Engineer: What surface does this minibinder cover? Its target is a DUF4065 domain-containing protein from Bacillota.

Target sequence: MEAYSNIGEVANWFIAHDQNITPKKLQKLLYYAYAWSLVFFNEDVTELDNRLFQADFQAWVHGPVNPSIYEKYKHFGYNVITRPNHAADVLVGNPDLLDLLEQVESVYGQYDGNSLERLTHSEAPWQKARGNARPLDSSNALISDVDMYNYYGQLLGD

Starting binder, 89 residues: MTKKEAQELFVELGAIYSKLEYRMLTRRKRARILEEIYEVREELEEDGYEDDYWLRKLYKFLNFVAAKIKKYDIEYGAEDEEEDEEDEQ

The two are predicted to dock like this:
Amino acid sequence: MEAYSNIGEVANWFIAHDQNITPKKLQKLLYYAYAWSLVFFNEDVTELDNRLFQADFQAWVHGPVNPSIYEKYKHFGYNVITRPNHAADVLVGNPDLLDLLEQVESVYGQYDGNSLERLTHSEAPWQKARGNARPLDSSNALISDVDMYNYYGQLLGD
Amino acid sequence: MTKKEAQELFVELGAIYSKLEYRMLTRRKRARILEEIYEVREELEEDGYEDDYWLRKLYKFLNFVAAKIKKYDIEYGAEDEEEDEEDEQ
């Protein structure tokens, strides 16, 4: 059993705990939570068995995007997602998972979606997935789990 | 230091490193970050870190980011120093 949650429950958590979350910001927070989960929940790049959820991020022009989350929330456009607040059951009894989400929200949640987009553009996982695509070329290329682990994990001295 | 505190610092340092690579940090911000890195490093050295996997990694990461900031300041800070004559007479 390699996934601790699912992307929908984690999305619900961020929507409940971030007061001004737009669809773009939600995608970036989901991406960072996923990427850091690879680093914190695994010890070996060759065995990335533990992850926050099972989902892919694609290297879109405006940064990492999960298509299912995009389809679910795109009708908000550039506006704040308005949902009734409710606790995500995925966090009950899993303090390590809750700590991860709180850490990501504390650090990245202070930025809006455009600032987070610029941040992801500066990082190797998105850049490598873009390959030789021009800045405005559309792309559905998957951002590699190994590239995420290596980029954020290299900051841990590996 | 607790595991929760160390993990938050890892995420913070990761964001700092990415901002440095994208040149999003001002001279004052870089100086303050470097000072804070040294304070955390001193705490780790006083409390001991070598027997804890995550604290050893945090110590290496602090040194890595500090080195990157110093390299940035050498490459671009000399040009900033030539603009330190903002105070006119």

Analyst: A mostly helical surface, with hydrophobic residues including Trp36, Phe40, Val107, Tyr108, Leu155 and Leu156. The target also offers an acidic patch at Asp96, Asp99 and Glu102, and a polar area around Ser122 and Glu123. The binder's first helix makes most of the contacts, and its third helix supplies the rest. All structures and binding outcomes here are predicted rather than measured. Each variant is compared with the template, the best design so far.

Engineer: In the binder's first helix, Val11 rests against target Trp36, Phe40, Val107 and Tyr108. What does V11W do?

Analyst: It is predicted to diminish binding sharply, so Val11 stays. The variant has no reliable placement on the target. Tryptophan is probably too bulky for a space enclosed by those side chains.

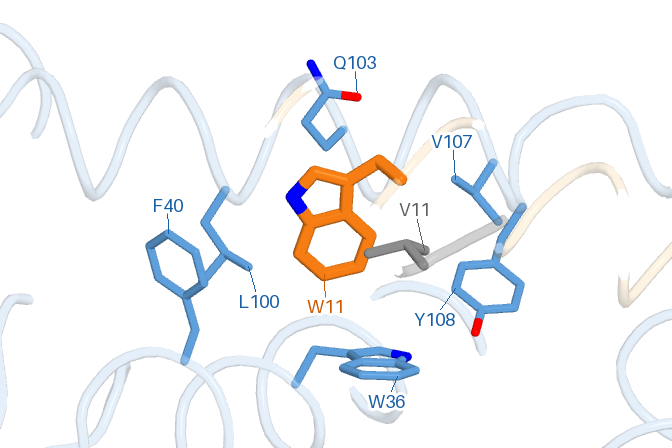
V11W with the old side chain gray, the new one orange and target residues blue, including Trp36, Phe40, Val107 and Tyr108. Here and below, any dashes link polar atoms that lie close in one sampled model; the text follows the consensus of the predictions, so the two can differ.

Engineer: Gly14, a turn along that helix, only grazes target Trp36 and Leu155. How about G14M?

Analyst: That is predicted to diminish binding, and the template keeps glycine. The bound arrangement is too uncertain to give new contacts. Having no side chain here may let the helix lie close to the target.

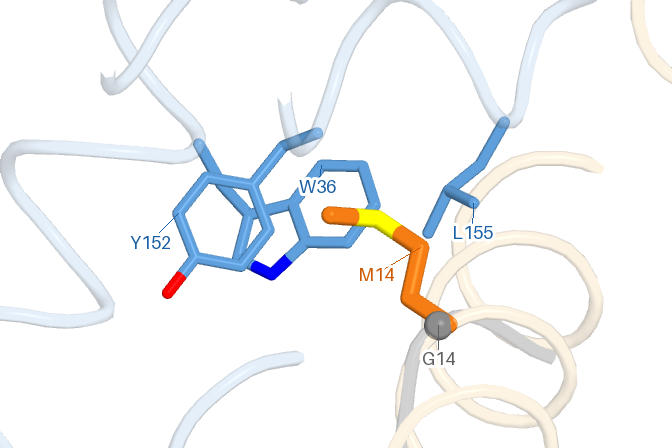
G14M laid onto the template's pose, with target Trp36, Tyr152 and Leu155.

Engineer: Binder Lys4, early in the first helix, forms salt bridges with target Asp99 and Glu102 and a backbone hydrogen bond to Gln103. What happens with K4N?

Analyst: Predicted binding is about the same, so Lys4 remains. Asparagine gives up the salt bridges but sits against target Asp99 and hydrogen-bonds to it, which may offset the loss.

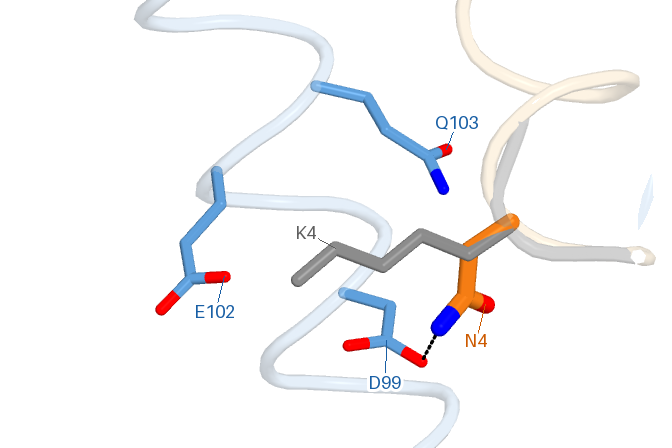
K4N beside target Asp99, Glu102 and Gln103.

Engineer: And S18E? Binder Ser18, in the first helix, touches target Leu119 and Glu123 and hydrogen-bonds to Glu123 and Tyr151.

Analyst: The edit is predicted to diminish binding greatly and is dropped. No dependable complex emerges. A likely cause is that glutamate brings both extra length and a negative charge next to the target's Glu123.

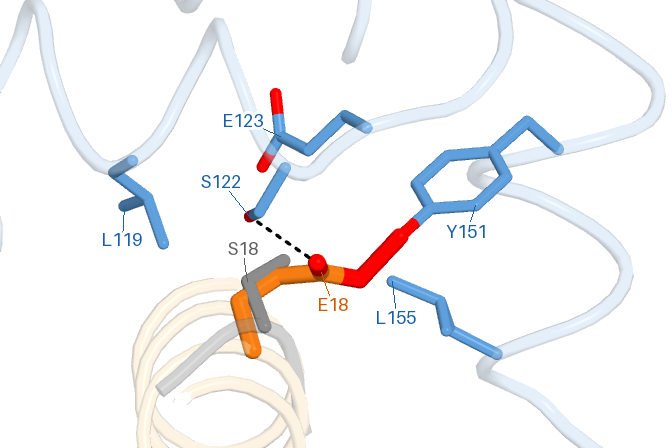
S18E with target Leu119, Ser122, Glu123 and Tyr151.

Engineer: Phe10 in the binder's first helix lies against target Phe40 and Leu156. How does F10I fare?

Analyst: It is predicted to boost binding greatly, and this variant becomes the template. Ile10 keeps the contact with target Phe40 and meets Trp36 in place of Leu156. A compact, branched side chain may fit against those aromatic rings better than another ring does.

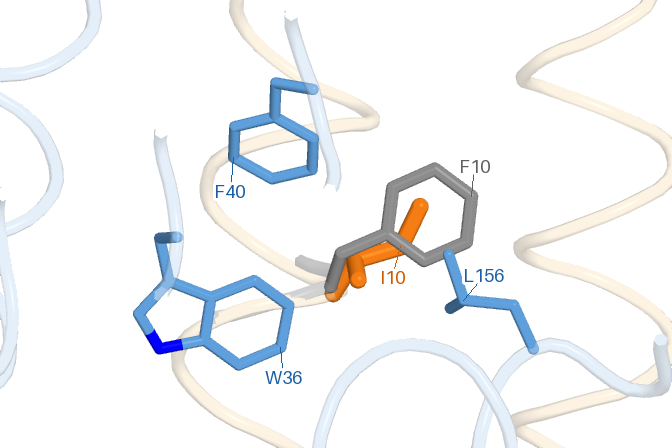
F10I with target Trp36, Phe40 and Leu156.

Engineer: Next door, binder Val11 still contacts target Trp36, Phe40, Val107 and Tyr108. What about V11I?

Analyst: This edit is predicted to boost binding and joins F10I in the template. Ile11 keeps those partners and adds target Gln103, suggesting that one extra carbon fills spare room where tryptophan would overfill it. Elsewhere, binder Lys4 settles against target Glu102 and Gln103, and binder Glu8 against target Ser106. Binder Ala15 and Ser18 lose touch with target Tyr108 and Leu119, respectively.

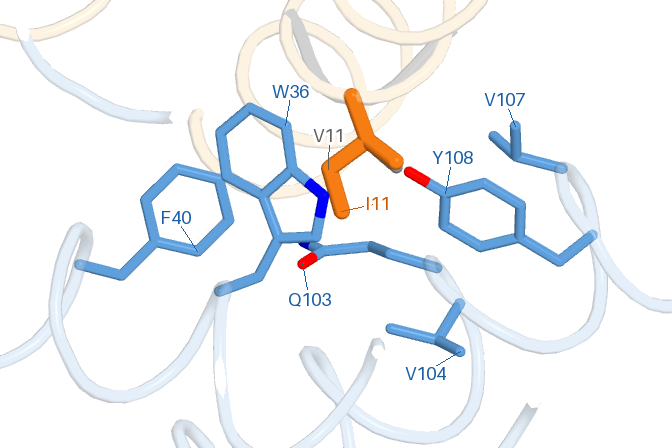
V11I among target Trp36, Phe40, Gln103, Val107 and Tyr108.

Engineer: Binder Tyr22, late in the first helix, leans on target Ser122. What comes of Y22G?

Analyst: Removing the ring is predicted to boost binding, so Y22G is carried forward. Gly22 only brushes target Arg118 and Ser122, but its neighbors gain contacts. Binder Tyr17 meets target Tyr151, binder Ser18 makes a backbone hydrogen bond to target Ser122, and binder Met24 reaches target Leu119. The tyrosine may have held this end of the helix away from the surface.

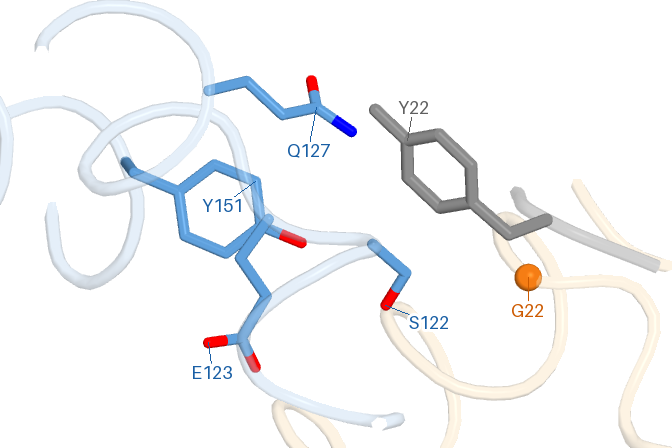
Y22G with target Ser122, Glu123, Gln127 and Tyr151.

Engineer: Gln89, in the loop at the binder's C terminus, has no lasting contact with the target. Does Q89A matter?

Analyst: Predicted binding is essentially unchanged, and the template stands. Alanine finds no steady partner either, as might be expected for a position outside the interface.

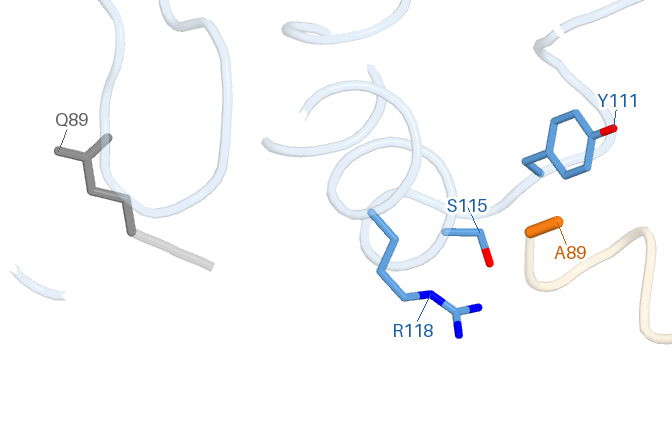
Q89A, with the old binder laid onto the new pose, and target Tyr111, Ser115 and Arg118.

Engineer: Asp84, in the binder's third helix, also lacks a steady partner on the target. What does D84Y give?

Analyst: About the same predicted binding, so Asp84 stays. The tyrosine just skims target Arg118, apparently too lightly to contribute.

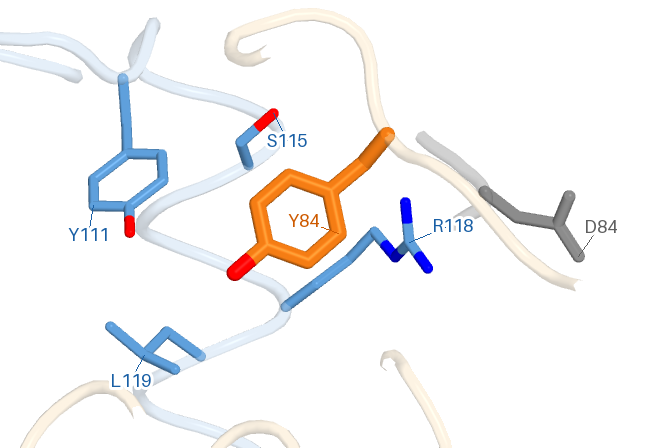
D84Y, with the old binder laid onto the new pose, and target Tyr111, Ser115, Arg118 and Leu119.

Engineer: Binder Ile11 now sits among target Trp36, Phe40, Gln103, Val107 and Tyr108. How does I11W do in this template?

Analyst: It is predicted to diminish binding severely, and Ile11 is retained. As with V11W, the binder cannot be placed with any certainty. Together, the variants suggest a size limit: valine fits, isoleucine fits more fully, and tryptophan exceeds the space.

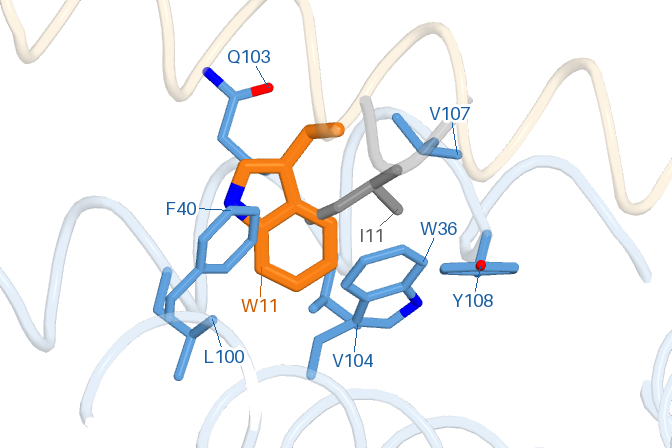
I11W among target Trp36, Phe40, Gln103, Val107 and Tyr108.

Engineer: Consider E8N+G22N+E82D. In the binder's first helix, Glu8 touches target Gln103 and hydrogen-bonds to Ser106, while binder Gly22 hardly reaches target Arg118 and Ser122. Binder Glu82, in the third helix, has no stable contact.

Analyst: Together they are predicted to diminish binding greatly, and none is kept. Asn8 only grazes target Gln103, Ser106 and Val107, and binder Lys4 loses its packing against target Gln103. Asn22 rests on target Ser122 and hydrogen-bonds to it and to the backbone of Arg118, while binder Asp82 stays unengaged. Shortening residue 8 may cost useful contacts, or a side chain at 22 may undo the close approach, but this variant cannot separate the two. New hydrogen bonds alone do not guarantee a better design.

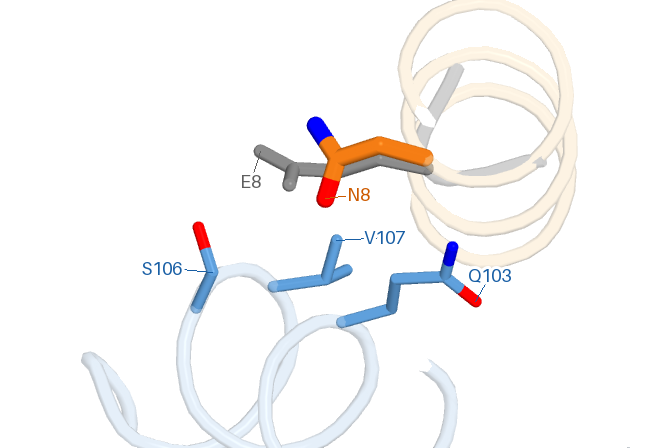
E8N with target Gln103, Ser106 and Val107.

Engineer: Phe64 in the binder's third helix contacts target Leu155. What about F64Y?

Analyst: Modelled binding holds level, so Phe64 remains. Tyrosine lies against the same leucine, and binder Lys4 regains packing with target Glu102. The ring shared by both residues probably does the work, with little added by the hydroxyl.

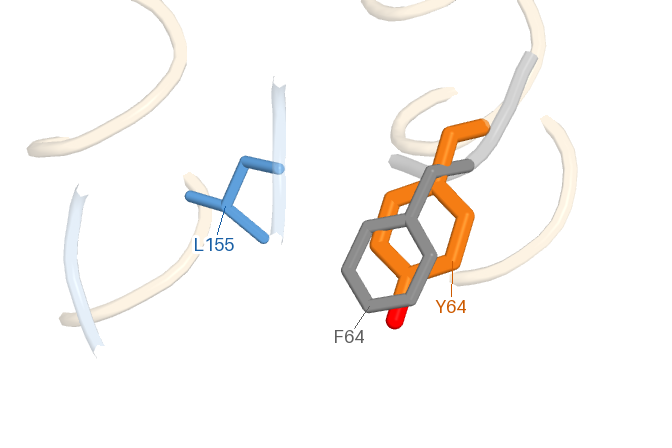
F64Y beside target Leu155.

Engineer: Back at binder Asp84, which has no persistent target contact, what does D84T do?

Analyst: It makes no appreciable difference to predicted binding and is not adopted. Threonine is likewise unengaged. With aspartate, tyrosine and threonine faring alike, this position seems to matter little to the interface.

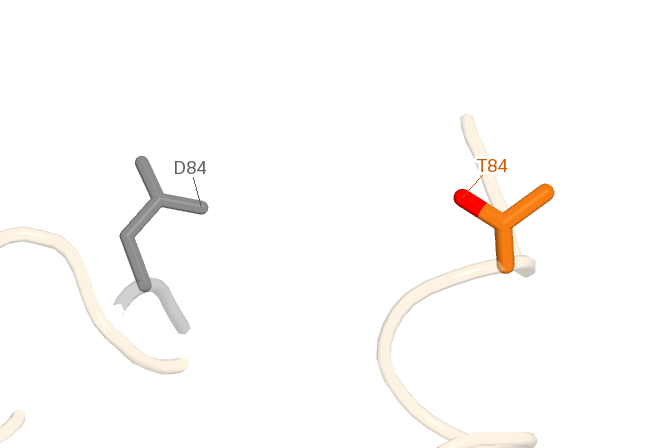
D84T, with the old binder laid onto the new pose and no target residue near enough to draw.

Engineer: And D87E? Asp87 is in the binder's third helix, without a regular target partner.

Analyst: Binding is predicted to stay much as it is, and the template is unchanged. Glutamate carries the same charge a little farther out but still forms no lasting contact, which probably explains the result.

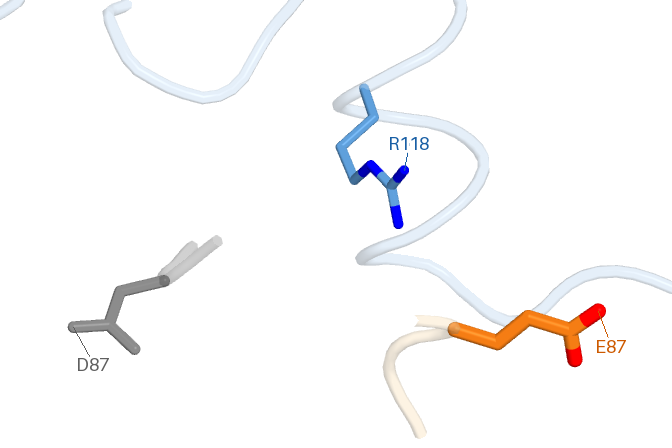
D87E, with the old binder laid onto the new pose, and target Arg118.

Engineer: What does E82D do alone, given that binder Glu82 has no firm contact with the target?

Analyst: It is neutral for predicted binding, so Glu82 stays. Aspartate also has no steady partner. That points to E8N, G22N or both as the likely source of the loss in E8N+G22N+E82D.

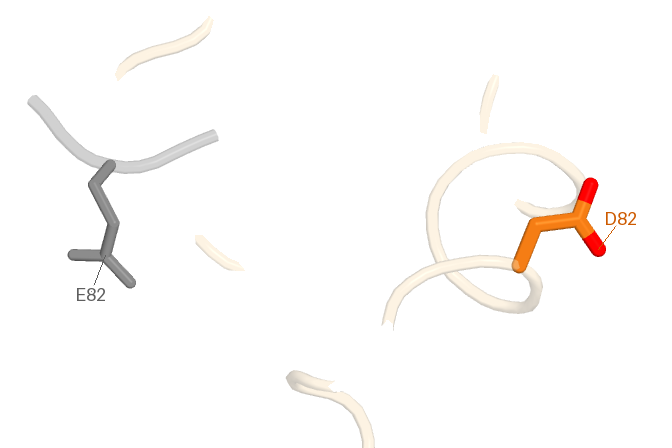
E82D, with the old binder laid onto the new pose and no target residue within drawing range.

Engineer: How about S18G+E21L+F61V? Binder Ser18 touches target Leu119 and Glu123, hydrogen-bonds to Glu123 and Tyr151, and has a backbone hydrogen bond to Ser122. Binder Glu21, also in the first helix, scarcely meets target Ser122. Binder Phe61, in the third, lies against target Leu155 and Leu156.

Analyst: The combination is predicted to boost binding and becomes the template. Gly18 retains only the backbone bond to target Ser122, Leu21 rests against target Tyr151, and Val61 keeps both target leucines. Binder Lys60 gains contact with target Leu156 and binder Phe64 with target Gln154, while binder Met24 leaves target Leu119. Leucine may give the tyrosine ring a useful nonpolar partner, and smaller residues at 18 and 61 may let the helices settle closer. No edit is isolated, so the credit belongs to the set.

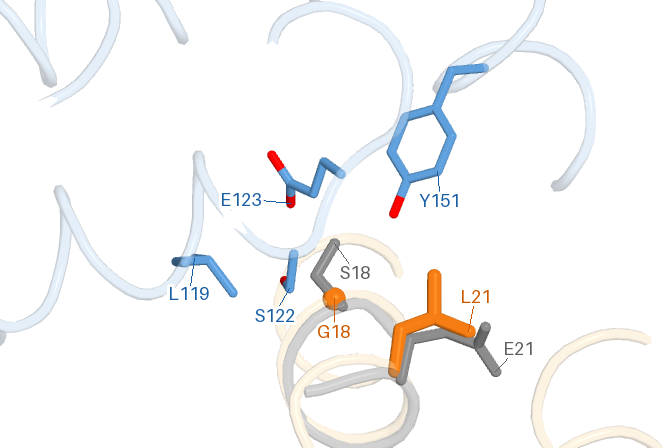
S18G+E21L with target Leu119, Ser122, Glu123 and Tyr151.

Engineer: Which design is best overall?

Analyst: The one carrying F10I+V11I+S18G+E21L+Y22G+F61V, a set predicted to boost binding greatly over the start.

Its sequence: MTKKEAQELIIELGAIYGKLLGRMLTRRKRARILEEIYEVREELEEDGYEDDYWLRKLYKVLNFVAAKIKKYDIEYGAEDEEEDEEDEQ

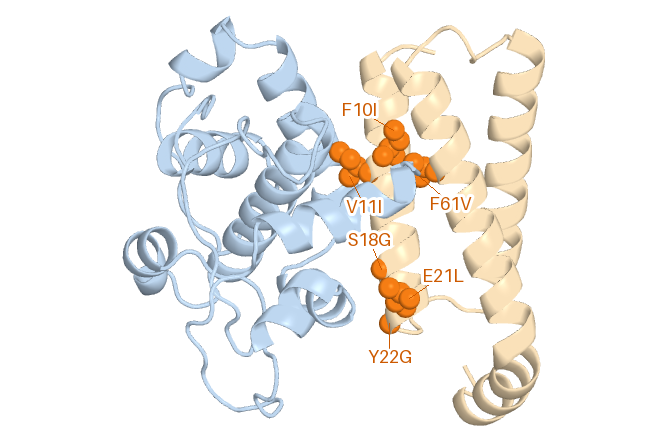
The whole final complex, with the target pale blue, the binder pale orange and side chains that differ from the start as orange spheres.

Engineer: So what does this target want from a binder?

Analyst: The predictions favor medium-sized, branched hydrophobic residues at binder positions 10 and 11. Isoleucine suits both, lying against target Trp36 and Phe40, with Ile11 also reaching target Val107 and Tyr108. Farther along the first helix they favor very small residues: glycine at 14 and 22, and glycine at 18 when accompanied by Leu21 and Val61.

The best model covers target Tyr151 with binder Tyr17 and Leu21. From the third helix, Trp54 meets target Phe40, Val61 meets target Leu155 and Leu156, and either phenylalanine or tyrosine serves at 64. Binder Lys3 and Lys4 pair with the target's acidic patch, although asparagine does about as well at 4. Binder Glu8 seems worth keeping for its bond to target Ser106, though that evidence comes from a combined variant.

The predictions argue against tryptophan at binder position 11, methionine at 14, glutamate at 18 near target Glu123, and the pairing of asparagines at 8 and 22. The single edits at 82, 84, 87 and 89 change little, so the expected gains lie mainly in matching side-chain size along the face of the first helix.